# A minibinder for a Thalassospira acetyltransferase

The target is ribosomal protein S18-alanine N-acetyltransferase from Thalassospira.

Target sequence: MTPPNPSDGSSDSDAPNIEVVPLTPAFASVASALHAKGFDDAWDSDAIIRLLDVPGAFGILAYRPGDTSKNAEDQPLGFVLVQAVLDEAEINTITVAPDARRMGVGRALLKAVEERLQQADVNRILLEVAVDNDAAIALYQQHGFAEVGRRKGYYARQGGDKIDALVLERLL

Starting binder sequence: SEERKEFLKKLKEKLEEFIEENKNDPQKLSREVKDLYIKAVSGEEIDFEGVIGKVPSQNEELFKILDEAFEKVMKLIQ

In silico complex, binder last:
């Protein structure tokens, strides 16, 4: 069980080592594999490449660096795809591998997006999220996103059911 | 298929109308075209302004339609 000591004064000695890099087309198969872990209708490598080619699009990949002394390879942890047009950006997807959840990967990805967008003079971020995706909603609200709208029947589910999306916004 | 071709023809026409009707709001246009890209890569059903249909994921004709639409939107921004 985790010791009671709070994170105040903490260092990265006990934290996961999470690094971020641009998600280039060279990493599309890695992103596709991460996406497939969480979705039945996962995006393949060509879909990832196509989305990265949309004007204003960029991606960020999170990984845990390997450790040669332990013969450990770099481990992909998650990724995010974003499209920025004028002063507004939209998060197209944020995907964290199931075995990397609760490690702060989503927070690291959102921080990297924010830093990139501030350098580009983007001042607001938008996204849609299924109303039943409680974990994603909690992540976004913890990072300053607030509900600004709702799109009825935006997502299709198995069996033909539809589910609403919340529209969340963060001002930068 | 002929149903697919008719859907794509109607979608292209409706999208061109939508862009013209909303040319003063390029961020709205960008969001709607982006939503269509997401559905195109996923192979999900599209319902755009009452034009309803579905194509397999990664349909090249659909991507051509969306690329042309987005080029028009980007010119409105410049």
């Amino acid at each position: 069980m985790t010791p009671p000591n709070p994170s105040d004064g903490s260092s990265d000695s006990d934290a996961p080592n999470i690094e971020v890099v641009p998600l280039t087309p060279a990493f599309a198969s890695v992103a596709s594999a991460l996406h497939a872990k969480g979705f039945d209708d996962a995006w393949d490598s060509d879909a990832i490449i196509r989305l990265l080619d949309v004007p204003g699009a960029f991606g960020i990949l999170a990984y845990r660096p390997g450790d040669t002394s332990k013969n450990a390879e770099d481990q992909p942890l998650g990724f995010v795809l974003v499209q920025a047009v004028l002063d507004e950006a939209e998060i197209n997807t944020i995907t964290v591998a199931p075995d990397a959840r609760r490690m702060g990967v989503g927070r690291a990805l959102l921080k990297a997006v924010e830093e990139r967008l501030q350098q580009a003079d983007v001042n607001r971020i938008l996204l849609e999220v299924a109303v039943d995706n409680d974990a994603a909603i909690a992540l976004y609200q913890q990072h300053g996103f607030a509900e600004v709208g709702r799109r009825k029947g935006y997502y299709a589910r198995q069996g033909g059911d539809k589910i609403d999306a919340l529209v969340l916004e963060r001002l930068l | 298929s002929e149903e697919r071709k008719e859907f794509l023809k109607k979608l292209k026409e409706k999208l061109e109308e939508f862009i013209e009707e909303n040319k003063n709001d390029p961020q709205k246009l960008s969001r709607e075209v982006k939503d269509l890209y997401i559905k195109a890569v996923s192979g999900e059903e599209i319902d755009f302004e009452g034009v309803i249909g579905k194509v397999p994921s990664q349909n090249e004709e659909l991507f051509k339609i969306l690329d042309e639409a987005f080029e028009k939107v980007m010119k409105l921004i410049q």

All structures and binding effects described here are computed, and only experiment could confirm them.

## 1. Gln27Arg

Gln27, in the binder's second helix, lies against target Leu86 and Glu88 and hydrogen bonds to Asp87. Gln27Arg, compared with the starting sequence, is predicted to preserve affinity for the target.

Arginine keeps the packing and forms salt bridges with both acidic residues, while binder Glu32 pairs with target Arg151. The cost of drawing these charges out of water may cancel their attraction. The starting sequence remains the working design.

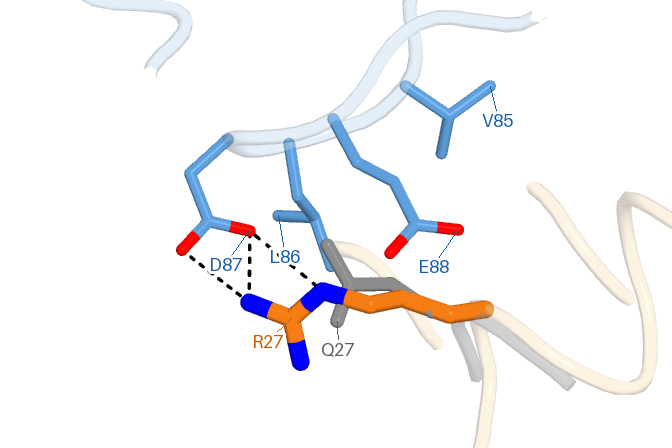
Gln27Arg beside target Leu86, Asp87 and Glu88, with the old side chain in gray, the new one in orange and target residues in blue. Here and below, any dashes link polar atoms that lie close in one sampled model; the text counts only contacts that most of the models share.

## 2. Phe63Trp

Phe63, in the binder's third helix, rests against target Arg50. It would seem from the prediction that Phe63Trp leaves affinity where it was.

Tryptophan also meets Arg50. Binder Asp67 loses its salt bridge to that arginine and binder Met74 leaves target Pro55, but binder Asp35 escapes the like charge of target Glu90. These changes may offset one another, and Phe63 stays.

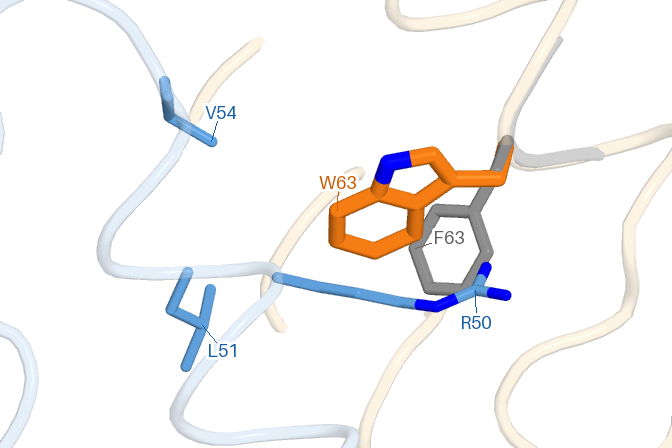
Phe63Trp with target Arg50, Leu51 and Val54.

## 3. Ser42Asn

Ser42, late in the binder's second helix, hydrogen bonds to target Trp43. The Ser42Asn variant is predicted to perform far worse than the working design.

No reliable bound structure emerges, so the cause is uncertain. The site may fit a small hydroxyl closely, leaving a larger amide without the room or angle to make the same bond. Ser42 is retained.

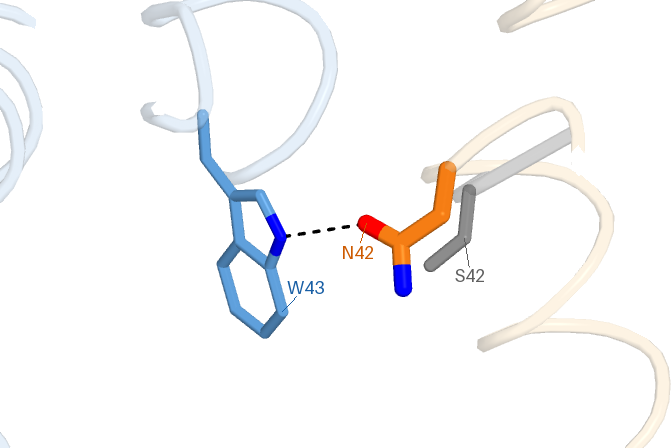
Ser42Asn beside target Trp43.

## 4. Phe63Lys

This edit replaces the binder's ring against target Arg50 with a flexible, positively charged chain. When you put Phe63Lys into the binder, predicted affinity falls.

The variant cannot be placed on the target with confidence. Phenylalanine and tryptophan both offer arginine an uncharged surface, whereas lysine probably repels it. The edit is dropped.

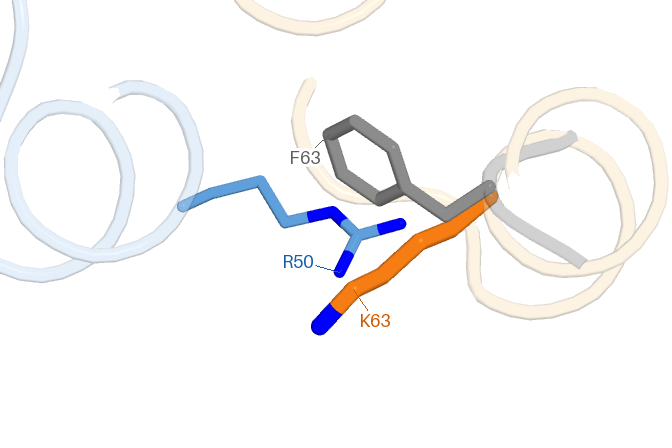
Phe63Lys near target Arg50, with the variant laid onto the earlier design's pose.

## 5. Lys34Arg

Lys34, midway along the binder's second helix, touches target Gln83 and forms a salt bridge with Glu90. Lys34Arg, compared with the working design, is predicted to preserve affinity.

Arginine stays against Gln83 and hydrogen bonds to its backbone, but gives up Glu90. Binder Asp35 is no longer close to that glutamate, while binder Asp67 and Met74 lose target Arg50 and Pro55, respectively. The exchange appears roughly even, and lysine stays.

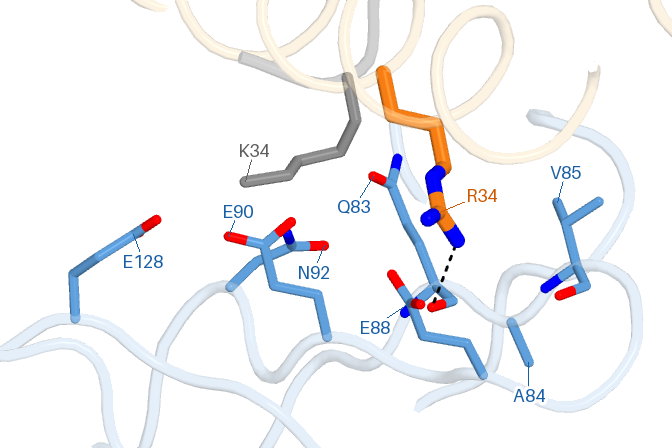
Lys34Arg among target residues including Gln83, Glu88 and Glu90.

## 6. Ser30Asn

Ser30, in the binder's second helix, sits against target Val85. It would seem that Ser30Asn leaves computed affinity higher.

Asparagine keeps that contact and adds a hydrogen bond to target Gln83, so its longer reach is the likely benefit. Elsewhere, binder Lys34 leaves Gln83, and target Arg50 trades its salt bridge with binder Asp67 for a hydrogen bond with binder Gln58. Ser30Asn enters the working design.

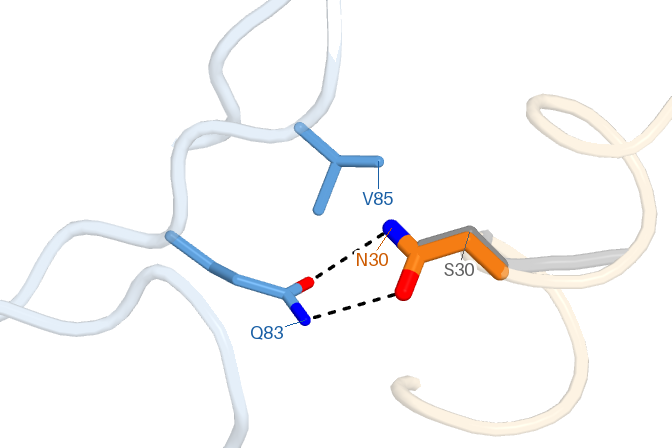
Ser30Asn with target Gln83 and Val85.

## 7. Asn30Asp

Binder Asn30 now bonds to target Gln83 and touches Val85, and aspartate offers nearly the same shape with a negative charge. The Asn30Asp variant is predicted to perform far worse than the working design.

Its binding geometry is too uncertain to read. Aspartate lacks the amide's hydrogen bond donor and costs more to remove from water, and acidic target residues in the region may repel it. Any of these could contribute. Asn30 is kept.

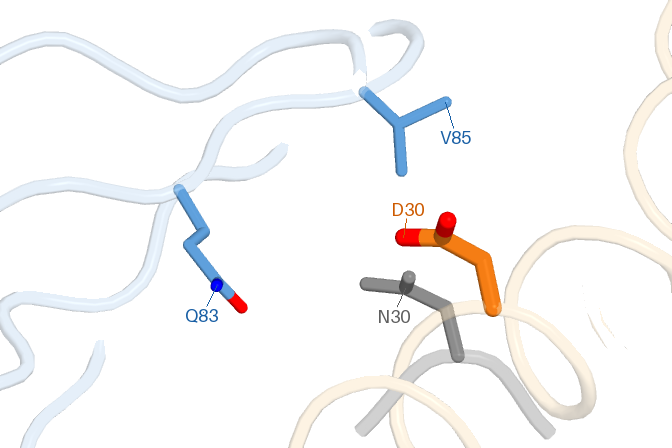
Asn30Asp with target Gln83 and Val85.

## 8. Phe63Ile

Here the binder's ring on target Arg50 gives way to a branched aliphatic group. When you put Phe63Ile into the binder, predicted affinity holds.

Isoleucine still touches Arg50. Among other shifts, binder Tyr37 gains target Leu51 and binder Val41 loses target Trp43. Taken with tryptophan and lysine, this suggests that position 63 needs hydrophobic bulk, aromatic or otherwise. The working design keeps phenylalanine.

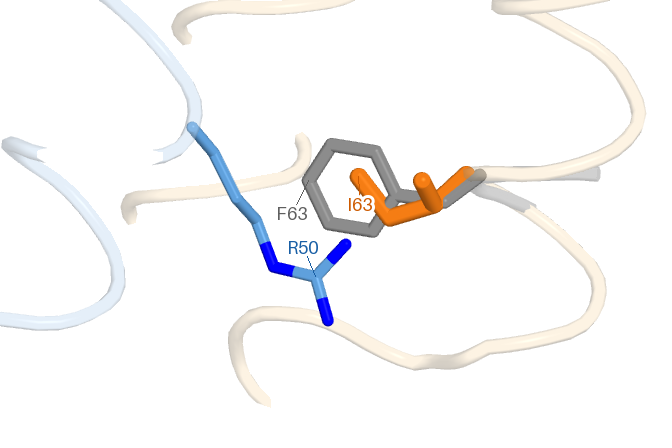
Phe63Ile beside target Arg50.

## 9. Lys34Met

In the working design, binder Lys34 lies against target Glu90 and pairs with its charge. Lys34Met, compared with that design, is predicted to enhance affinity.

Methionine gives up the salt bridge and settles against target Val54 and Gln83, while binder Tyr37 gains contact with target Leu51. A flexible nonpolar chain probably extends the hydrophobic patch without the penalty of burying a charge, which both lysine and arginine carry. Met34 is carried forward with Asn30.

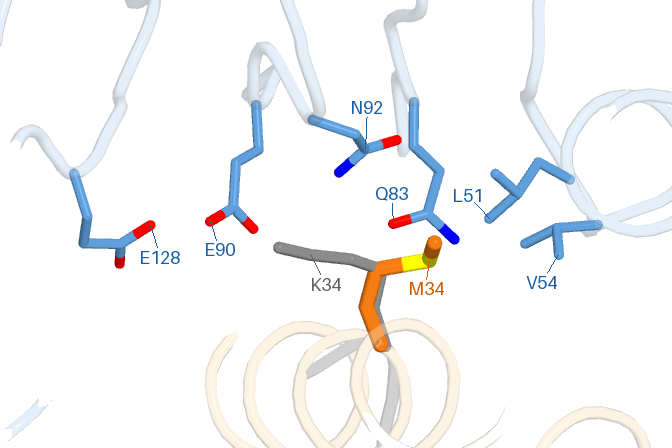
Lys34Met among target residues including Leu51, Val54, Gln83 and Glu90.

## 10. Gln58Ser

Gln58, in a binder loop, by now only grazes target Asp44. It would seem that Gln58Ser leaves predicted affinity higher.

Serine makes no lasting contact with the target, so the contacts do not explain the gain. A shorter side chain might suit the loop's conformation, but that is conjecture. Ser58 joins the working design.

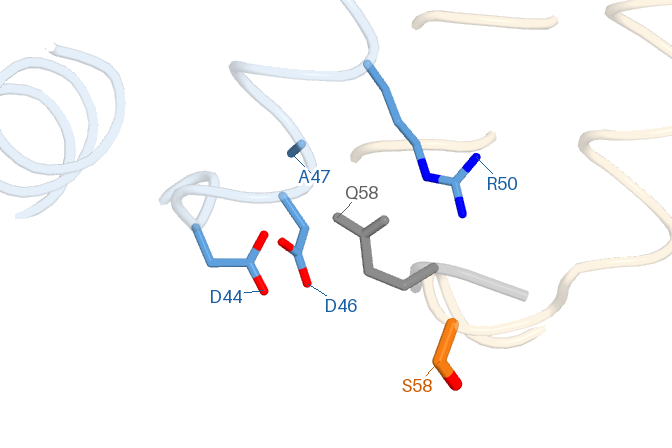
Gln58Ser with target Asp44, Asp46, Ala47 and Arg50.

## 11. Asp35Lys

Asp35, in the binder's second helix, forms a salt bridge with target Arg151 and both touches and hydrogen bonds to Tyr154. The charge-reversed Asp35Lys variant is predicted to perform on par with the working design.

Lysine pairs with target Glu90 and Glu128 and still touches Tyr154, but lies close to the positive Arg151. Binder Lys39 exchanges packing against Tyr154 for a bond to its backbone. This mixed-charge patch apparently offers partners for either sign. Asp35 stays.

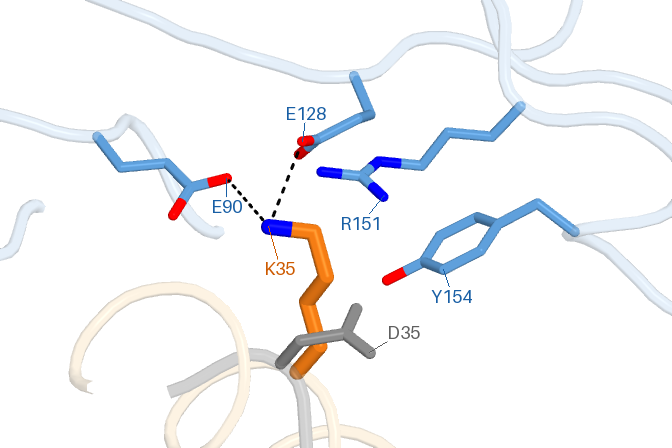
Asp35Lys with target Glu90, Glu128, Arg151 and Tyr154.

## 12. Glu32Tyr

Glu32, in the binder's second helix, makes only glancing contact with target Arg151. When you put Glu32Tyr into the binder, computed affinity holds.

Tyrosine finds no steady partner, and binder Arg31 and Lys39 lose their packing against target Glu88 and Tyr154, respectively. Position 32 seems too peripheral for a large ring to add useful surface. The edit is not adopted.

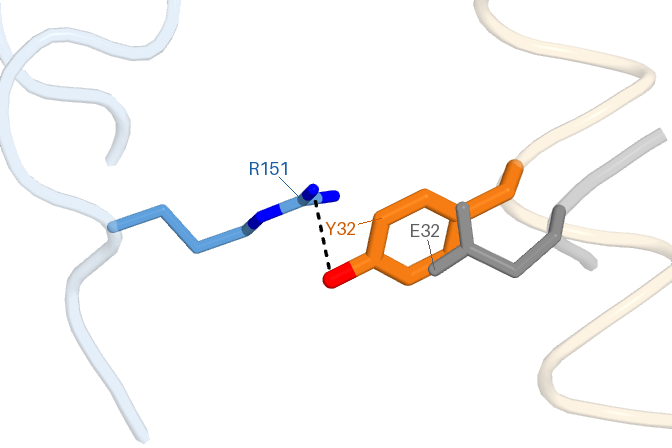
Glu32Tyr with target Arg151.

## 13. Asp35Gln

This edit removes the charge from binder Asp35, the partner of target Arg151 and Tyr154. Asp35Gln, compared with the working design, is predicted to preserve affinity.

Glutamine hydrogen bonds to target Glu128 and rests on Tyr154, whose backbone gains a bond from binder Lys39. Binder Arg31 and Ile38 lose packing against target Glu88 and Trp43, respectively. Negative, positive and neutral side chains thus fare alike here, perhaps because each finds a polar partner. Aspartate remains.

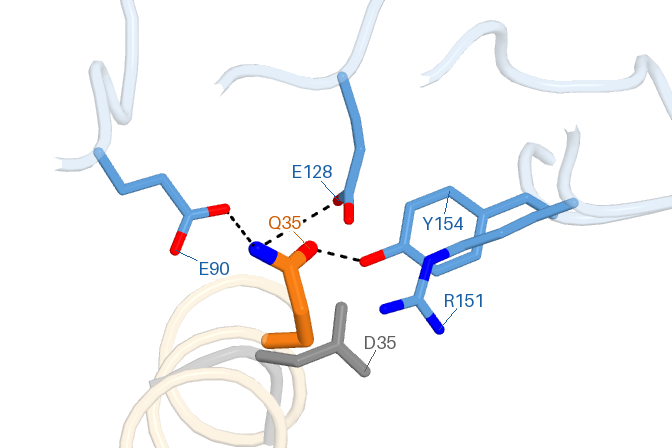
Asp35Gln with target Glu90, Glu128, Arg151 and Tyr154.

## 14. Ile77Val

Ile77, near the end of the binder's third helix, leans on target Leu86. It would seem that Ile77Val leaves modelled affinity where it was.

Valine is one carbon smaller but still reaches Leu86, which suggests that the extra carbon contributes little. The working design is unchanged.

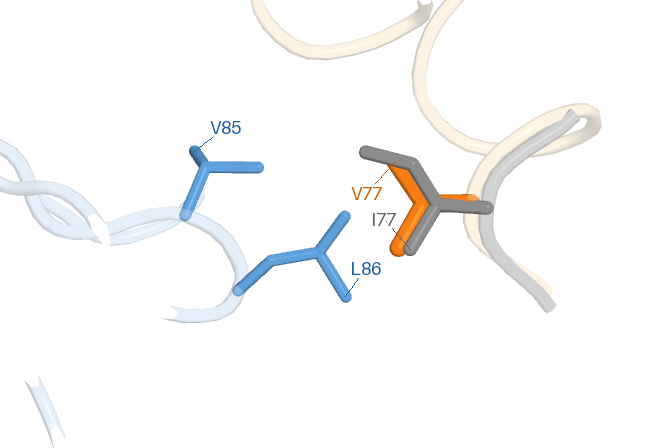
Ile77Val beside target Val85 and Leu86.

## 15. Met34Ser

Binder Met34 spans target Val54 and Gln83, and serine substitutes a short polar group. The Met34Ser variant is predicted to perform worse than the working design.

Serine hydrogen bonds to Gln83 but loses the packing against both residues. The bond apparently cannot repay that loss, supporting the idea that this site favors nonpolar reach. Met34 is retained.

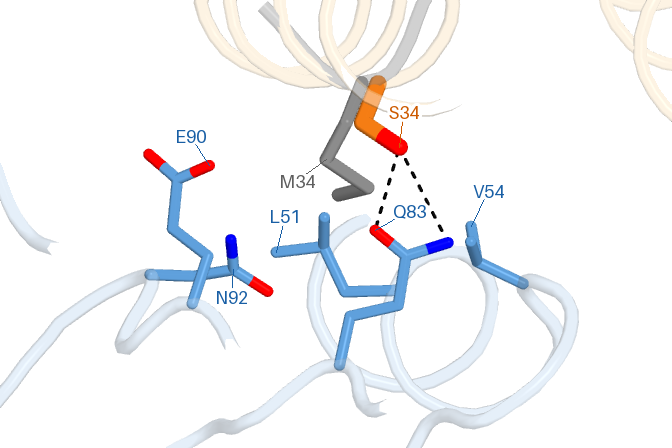
Met34Ser among target residues including Val54, Gln83 and Glu90.

## 16. Ile77Met

This edit gives binder position 77, which touches target Leu86, a longer, unbranched chain. When you put Ile77Met into the binder, predicted affinity holds.

Methionine reaches target Val85 as well as Leu86. The added contact may be offset by the cost of ordering a more flexible side chain. Ile77 stays.

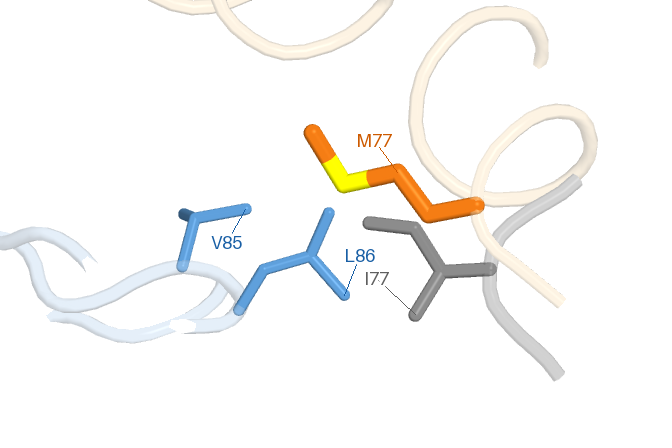
Ile77Met beside target Val85 and Leu86.

## What the target wants from a binder

The best design combines Ser30Asn/Lys34Met/Gln58Ser. It is predicted to bind far better than the starting sequence, and its interface is modelled with confidence.

Final binder sequence: SEERKEFLKKLKEKLEEFIEENKNDPQKLNREVMDLYIKAVSGEEIDFEGVIGKVPSSNEELFKILDEAFEKVMKLIQ

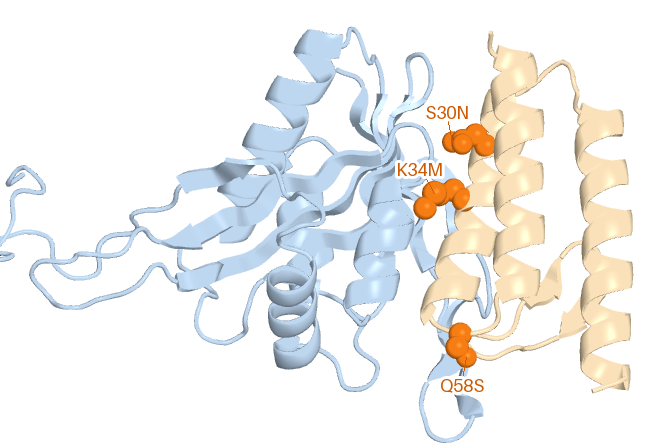
The final complex, with the target in pale blue, the binder in pale orange and the Ser30Asn/Lys34Met/Gln58Ser side chains as orange spheres.

The binder's second helix carries most of the modelled interface. Its Met34, Tyr37, Ile38 and Val41 cover a surface that includes target Trp43, Arg50, Leu51 and Val54. From the third helix, Phe70 and Met74 add contacts around target Pro55, and Glu60 pairs with target Arg50. Of these binder positions only 34 is varied, so the case for the others rests on structure alone.

The predictions favor a long nonpolar side chain at binder position 34, a neutral amide at 30 to bond with target Gln83, and serine at 42 beside target Trp43. They favor hydrophobic bulk at 63 against target Arg50 and, for unclear reasons, serine over glutamine at loop position 58. There is more freedom at 27, 32 and 35, where the polar or charged alternatives tried change little, and at 77, where isoleucine, valine and methionine serve about equally.

The predictions disfavor aspartate at 30 and asparagine at 42 most strongly, followed by lysine at 63 and shortening Met34 to serine. New salt bridges at 27 and 35 bring no clear computed gain, which suggests that close nonpolar packing and well-placed neutral hydrogen bonds count for more on this surface than added charge pairs.